# Reading a nanobody interface, swap by swap

The target is a bacterial DUF3797 domain-containing protein: MNAMDFLRISPLINDCPNCSNQFVGNGEGTLEVDENIVKRTCKCGFNFEYDVNNGVSKKKIKQVIDEALNNL

The starting binder is a nanobody: EVQLVESGGGVVQPGGSLRLSCAASGFTLSEYHLSWVRQAPGKGPEWVSRIGDSGSRIYYADSVKGRFTISRDNSKNTLYLQMNSLRPEDTALYYCARWLSGDDDNFSSSQGTLVTVSS

Computed backbone of the complex, before any changes:
Amino acid sequence: MNAMDFLRISPLINDCPNCSNQFVGNGEGTLEVDENIVKRTCKCGFNFEYDVNNGVSKKKIKQVIDEALNNL
Amino acid sequence: EVQLVESGGGVVQPGGSLRLSCAASGFTLSEYHLSWVRQAPGKGPEWVSRIGDSGSRIYYADSVKGRFTISRDNSKNTLYLQMNSLRPEDTALYYCARWLSGDDDNFSSSQGTLVTVSS
Repeated sequence: MNAMDFLRISPLINDCPNCSNQFVGNGEGTLEVDENIVKRTCKCGFNFEYDVNNGVSKKKIKQVIDEALNNL
Repeated sequence: EVQLVESGGGVVQPGGSLRLSCAASGFTLSEYHLSWVRQAPGKGPEWVSRIGDSGSRIYYADSVKGRFTISRDNSKNTLYLQMNSLRPEDTALYYCARWLSGDDDNFSSSQGTLVTVSS
């Protein structure tokens, strides 16, 4: 994954979409990249993964966020 | 036109220091959340540090805590990253970016500056 794809995705998940927690680390949550997959977790239970090979579009990313929110 | 222009990258020995600058034009820096992100050769991108629009919500990745300091100078409309005690694993392209929560329409980023830490 290149940095530009990460930088385009990150504004949508820097704050937890469920509880607005900005903190990562120290058990508050994570924001990590594993190859082409961006992973965001939060203490509130929100869990997001997005494979940038599916394309970096606002519509697709928001669909995955909405699915993650519905699974809470 | 919204721009973020970086400077201060270069080659440094392990244990050395560098200060990256990110000069903003076309917008007021203090109205946005700001971040530094880096990508080492052959690795995925990693967030490094964030500073909130008020300047009080500052966060660091565990890998840089105690060594790096994010700051900004509103009079110069410039974001900084002071990097101390540099290690070979800090070698990367460093990007600065502005953002607002949940809003990719107000996103903008620099093209990156190279920092090389080698003995």

The site combines a largely hydrophobic helical stretch of the target (F6, L7, P11, L12), neighbouring loops (N14, D15, Q22, F23, V24) and the positively charged K58. Numbering runs sequentially along each chain and follows no antibody scheme. Every structure and binding outcome described here is computed, and none is measured.

## Trial 1

What happens when the binder takes both H33→Q and S101→D? H33 only grazes target Q22, while S101 rests against target D15 and hydrogen-bonds to it.

The pair is predicted to be very harmful, and no reliable bound arrangement emerges. Repulsion between the new aspartate and target D15 is a plausible cause, although the swaps are not tested separately.

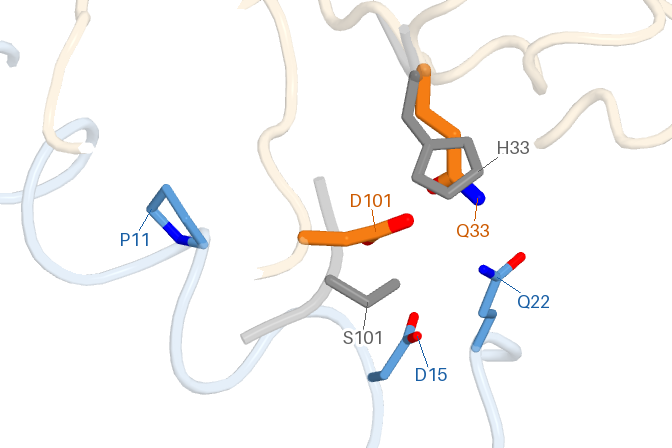
H33→Q and S101→D near target P11, D15 and Q22, with old side chains in gray, new ones in orange and target residues in blue. In every panel, a dashed line is a polar contact in that particular model; a bond that most other predictions lack is treated as absent in the text.

## Trial 2

How does S101→V fare alone, replacing the serine that hydrogen-bonds to target D15?

It is predicted to diminish binding sharply, leaving the binder's placement uncertain. Valine is branched and has no hydroxyl, so it probably crowds the target's carboxylate while offering it no polar partner.

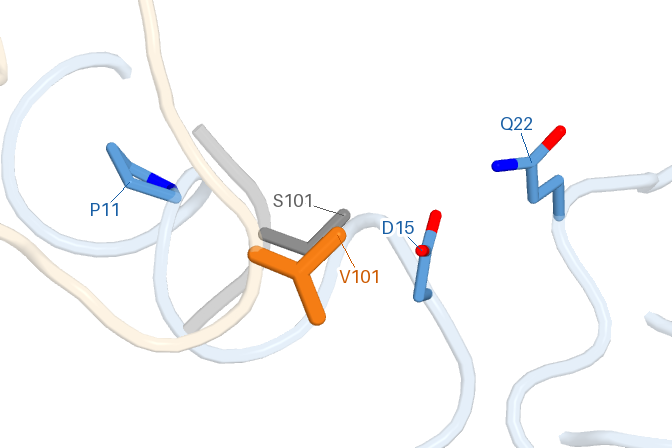
S101→V beside target P11, D15 and Q22.

## Trial 3

Binder W99 lies against target P11 and N14. What does W99→Q do?

This swap is predicted to be severely harmful, with no dependable model of the complex. Aromatic rings stack well on proline, and a slim, polar glutamine likely cannot replace that broad surface.

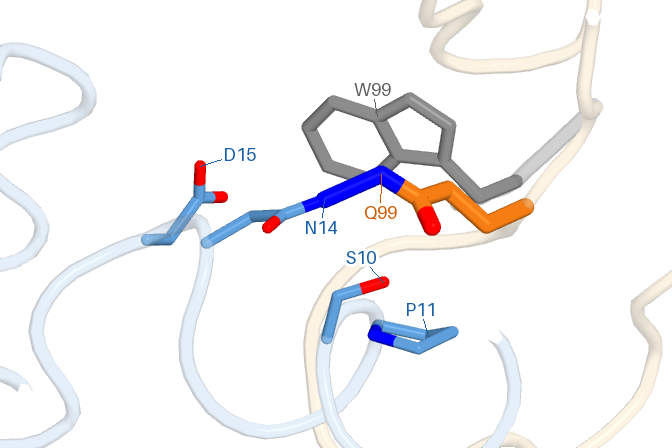
W99→Q with target S10, P11, N14 and D15.

## Trial 4

What follows from combining S54→G, S56→G, R57→S and D104→T? The two original serines make no lasting contact, R57 brushes target Q22, and D104 touches target L12 and forms a salt bridge with target K58.

Together they are predicted to be harmless but no improvement, so the starting design remains the current lead. S57 hydrogen-bonds to target Q22, while T104 keeps target L12 and hydrogen-bonds to target K58. Binder R50 exchanges its contacts with target N14 for a salt bridge to target D15. These gains and losses may roughly cancel.

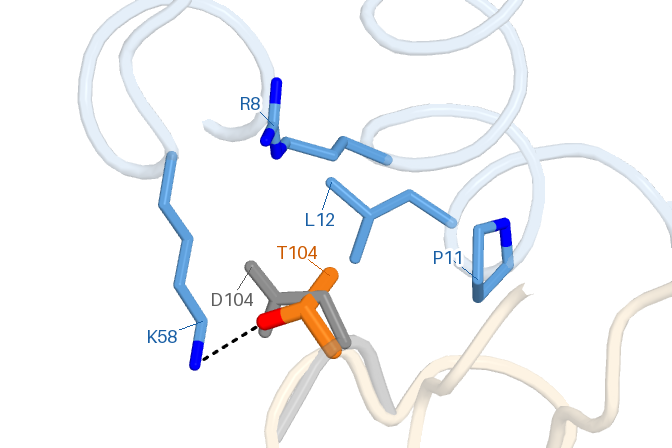
D104→T among target R8, P11, L12 and K58.

## Trial 5

How does the design respond to W99→T, S101→D, D104→W and D105→N? W99 covers target P11 and N14, S101 bonds to target D15, and both original aspartates pair with target K58.

Binding is predicted to diminish greatly, and the new contacts cannot be assigned. The lost ring at 99, an acid facing target D15 and the removal of the charges near target K58 could each contribute.

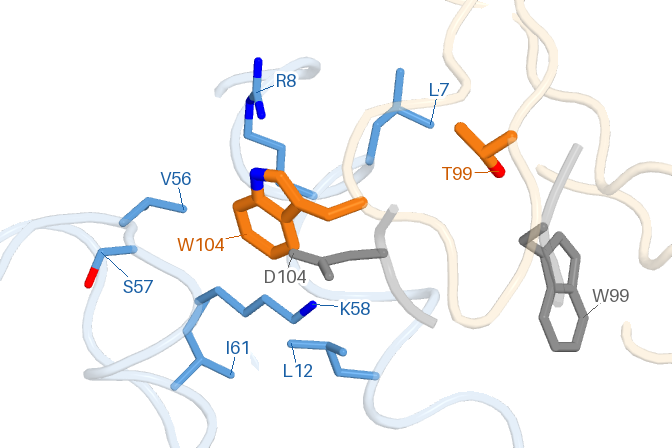
D104→W and W99→T, with target residues including L7, R8, L12 and K58.

## Trial 6

Binder G102 makes a backbone-to-backbone hydrogen bond with target P11. What is the effect of G102→K?

The swap is predicted to be harmless, without a gain, and is not kept. The backbone bond survives, and the lysine adds a hydrogen bond to target S20. There seems to be room for a side chain here, though a bond from one so flexible may be worth little.

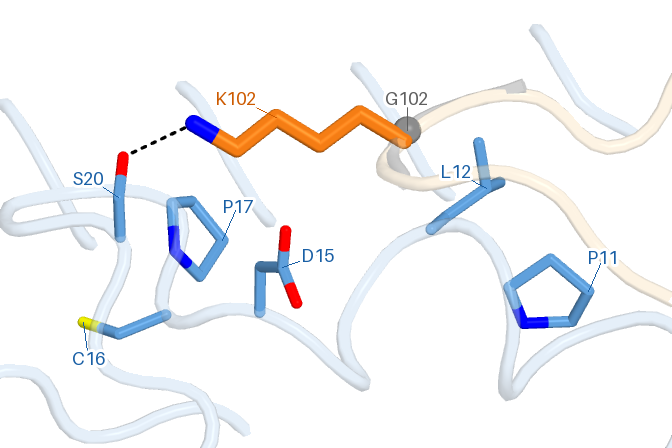
G102→K near target P11, L12, D15 and S20.

## Trial 7

What comes of F107→V, which shrinks a side chain lying against target L7, R8 and P11?

It is predicted to boost binding, and this variant becomes the current lead. V107 has no persistent contact in this model, but binder N106 now meets target P11, binder S108 meets target L7, and binder H33 hydrogen-bonds to target Q22. In exchange, binder W47 leaves target F6, G102 loses its backbone bond, and D104 no longer nestles against target K58. The smaller residue may let its neighbours settle closer to the helix.

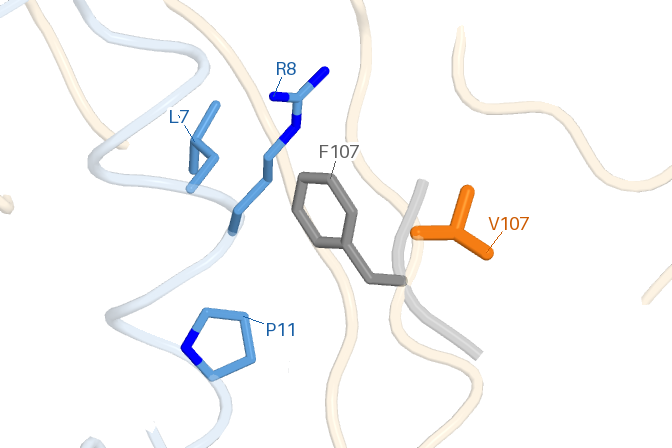
F107→V facing target L7, R8 and P11.

## Trial 8

Binder R50 hydrogen-bonds to target N14 and to the backbone of target N14 and Q22, while sitting near the like-charged target R40. How does R50→H turn out?

Histidine is predicted to be highly harmful, and the binder finds no convincing position. The shorter side chain probably cannot reach arginine's partners, a loss that would outweigh any relief from charge repulsion.

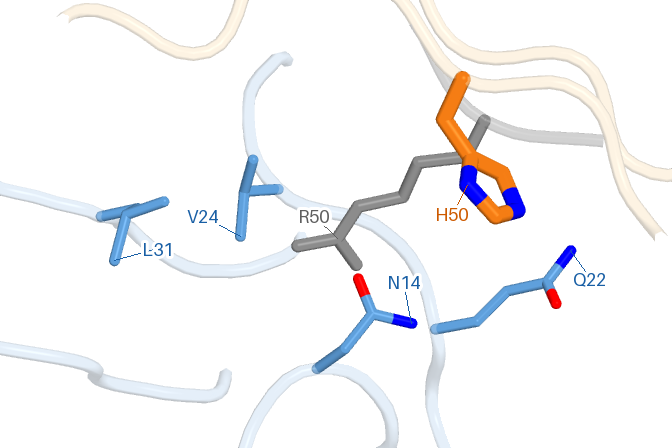
R50→H with target N14, Q22, V24 and L31.

## Trial 9

What does S101→K do at the position where serine hydrogen-bonds to target D15?

It is predicted to leave binding about the same, so the current lead stands. K101 lies along target D15 and hydrogen-bonds to target S20. Unlike valine or aspartate, both serine and lysine have side chains that donate hydrogen bonds, which may be why they suit this acidic spot.

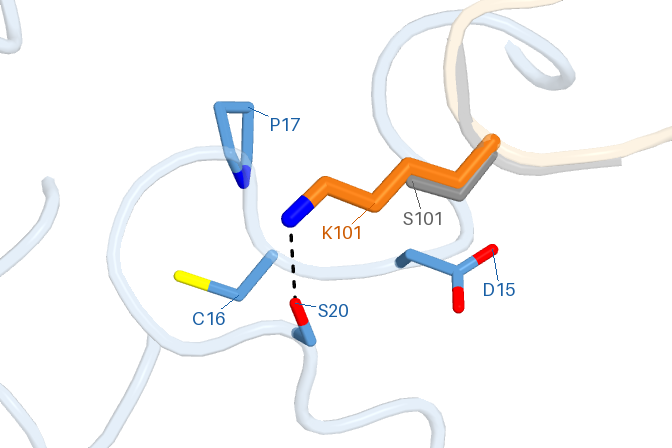
S101→K beside target D15, C16, P17 and S20.

## Trial 10

Binder Y59 leans on target Q22 and F23. What happens when Y59→F removes its hydroxyl?

The change is predicted to be harmless, though it brings no advantage and is not carried forward. F59 touches the same two residues, suggesting that the ring does the work.

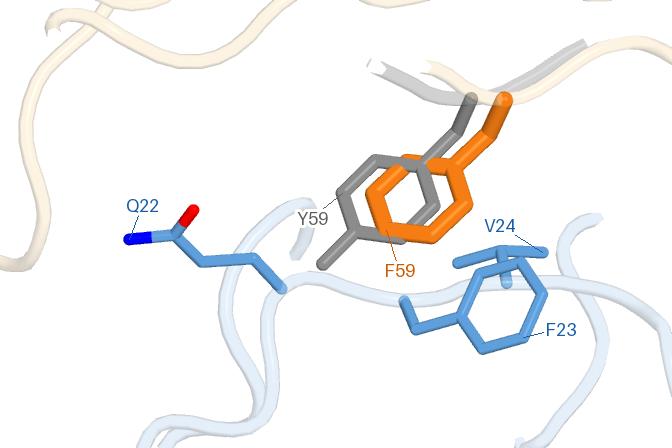
Y59→F next to target Q22, F23 and V24.

## Trial 11

How does R57→Y fare, given that the arginine only skims target Q22?

It is predicted to diminish binding and is dropped. Y57 settles against target Q22 and F23, but binder Y59 loses its contact with target Q22. The two rings may be competing for one patch.

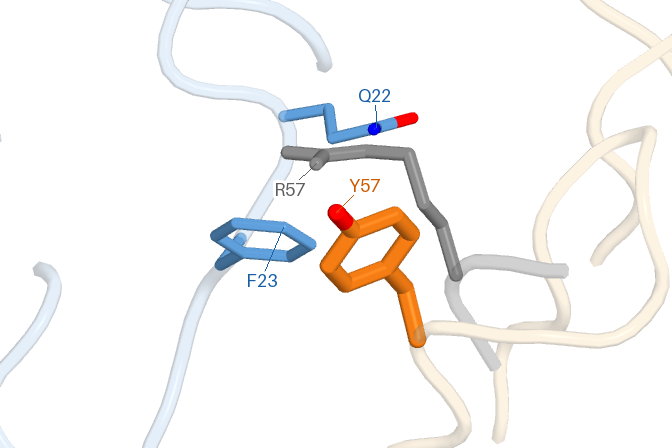
R57→Y with target Q22 and F23.

## Trial 12

What results from R50→Q, R57→L, N106→Y and S108→Y together? R50 bonds to target N14 and Q22, R57 grazes target Q22, N106 touches target P11, and S108 touches target L7.

The set is predicted to be very harmful and yields no trustworthy complex. Losing R50 is a likely contributor, given trial 8, but two bulky tyrosines could also crowd the target helix.

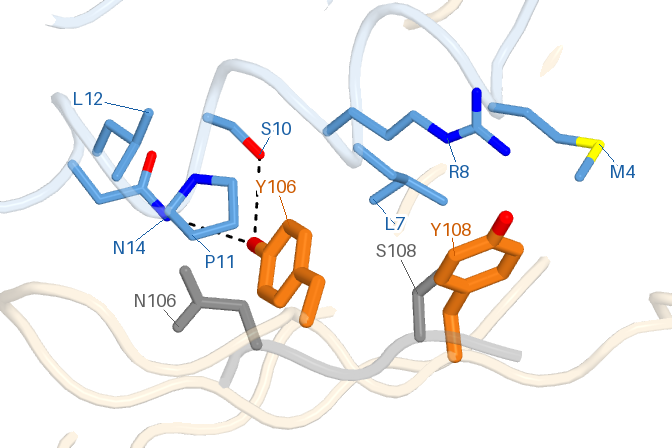
N106→Y and S108→Y, with target residues including M4, L7, R8 and P11.

## Trial 13

In the current lead, D104 makes a backbone hydrogen bond to target K58 and a salt bridge with target K62. What does reversing its charge with D104→R do?

The reversal is predicted to be harmful and is not kept. R104 holds no stable contact with the target. A long, positive side chain is probably repelled by the two lysines.

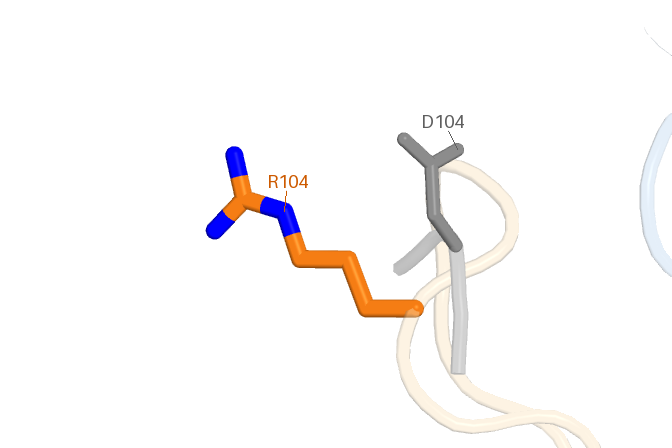
D104→R, with no target residue near enough to be drawn.

## Trial 14

What is the effect of W99→H with S108→Y? W99 sits on target P11 and N14, and S108 on target L7.

These swaps are predicted to diminish binding steeply, and the bound geometry is unresolved. Histidine may be too small to stand in for tryptophan, in keeping with the other replacements at 99, but the tyrosine could share the blame.

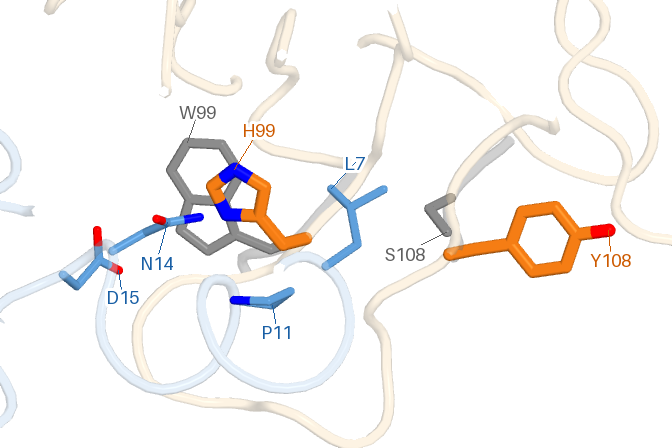
W99→H and S108→Y near target L7, P11, N14 and D15.

## Trial 15

Binder G55 has no regular partner on the target, while D104 engages target K58 and K62. How do G55→D and D104→S play out?

The pair is predicted to be helpful, and both swaps enter the current lead. D55 just reaches target Q22, and S104 rests on target L12. Binder W47 regains target F6, and binder R50 gains a salt bridge to target D15 and close contact with target Q22. Binder H33 loses its hydrogen bond, and binder Q39 its packing against target N2 and A3. The benefit may come from this wider resettling, and neither swap can be credited alone.

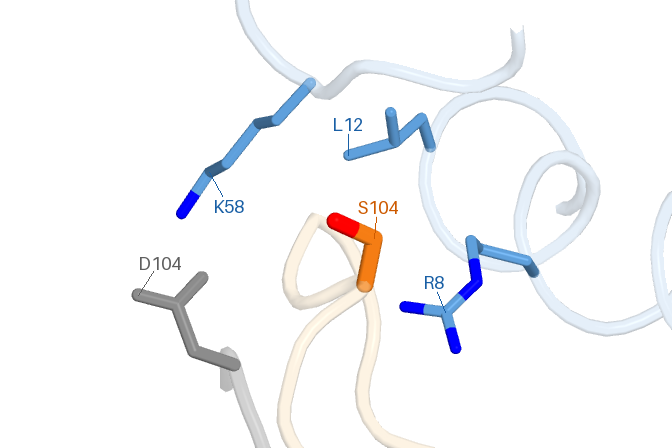
D104→S with target R8, L12 and K58.

## Trial 16

What happens with H33→N, S54→G, L100→V and S101→K? H33 and S54 now lack consistent contacts, L100 brushes target P11, and S101 hydrogen-bonds to target D15.

The combination is predicted to boost binding and becomes the current lead. K101 lies against target D15 and forms a salt bridge with it, while binder D105 loses its bridge to target K58. N33 and G54 still have no steady partner, and V100 only skims target P11. The new bridge is a tempting explanation, but S101→K alone is neutral in trial 9, so any benefit from it probably depends on the accompanying or intervening swaps.

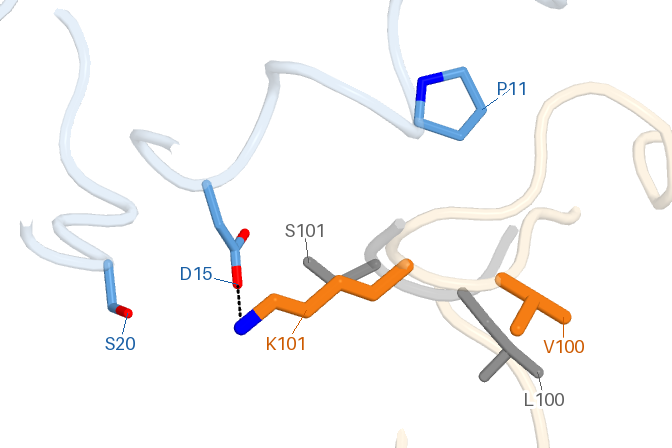
S101→K and L100→V near target P11, D15 and S20.

## The resulting design

The best design overall is the variant from trial 16: EVQLVESGGGVVQPGGSLRLSCAASGFTLSEYNLSWVRQAPGKGPEWVSRIGDGDSRIYYADSVKGRFTISRDNSKNTLYLQMNSLRPEDTALYYCARWVKGDSDNVSSSQGTLVTVSS

It carries H33→N, S54→G, G55→D, L100→V, S101→K, D104→S and F107→V. Together these are predicted to boost binding greatly over the start, and the interface is modelled with confidence. In this model, binder V107 does touch target L7 and R8, binder D103 pairs with target K58, and binder D62 meets target G25 and N26.

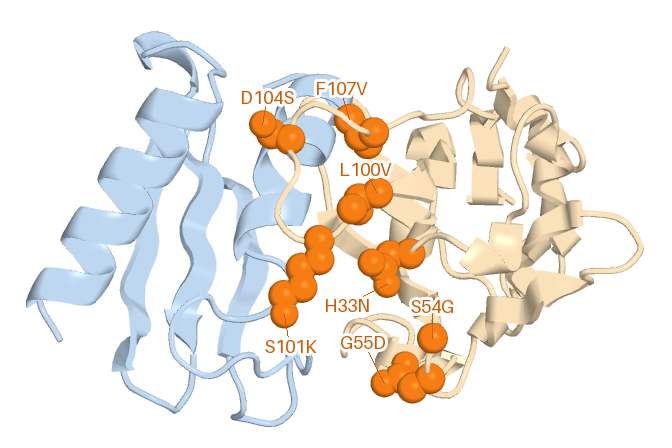
The whole final complex, with the target in pale blue, the binder in pale orange and side chains that differ from the start as orange spheres.

## What this target wants from a binder

The predictions favor a hydrophobic face, made of binder V37, P45, W47, Y95 and A97, over target A3, F6, L7, V24, L31 and V33, with binder Q39 bonding to the target's N-terminal backbone. These positions are never swapped, so their role is inferred from contacts alone.

Among the tested binder positions, the predictions favor tryptophan at 99 against target P11 and N14, and arginine at 50 reaching target D15 and Q22. Position 101 suits a hydrogen-bond donor, serine or lysine, beside target D15, and either tyrosine or phenylalanine serves at 59 against target Q22 and F23. Near the target helices, valine is preferred to phenylalanine at 107, and a small polar residue fits at 104.

The predictions argue against shrinking binder W99 or R50, and against valine at 101, arginine at 104 or tyrosine at 57. Aspartate at 101 and tyrosine at 108 are also suspect, although both appear only alongside other swaps.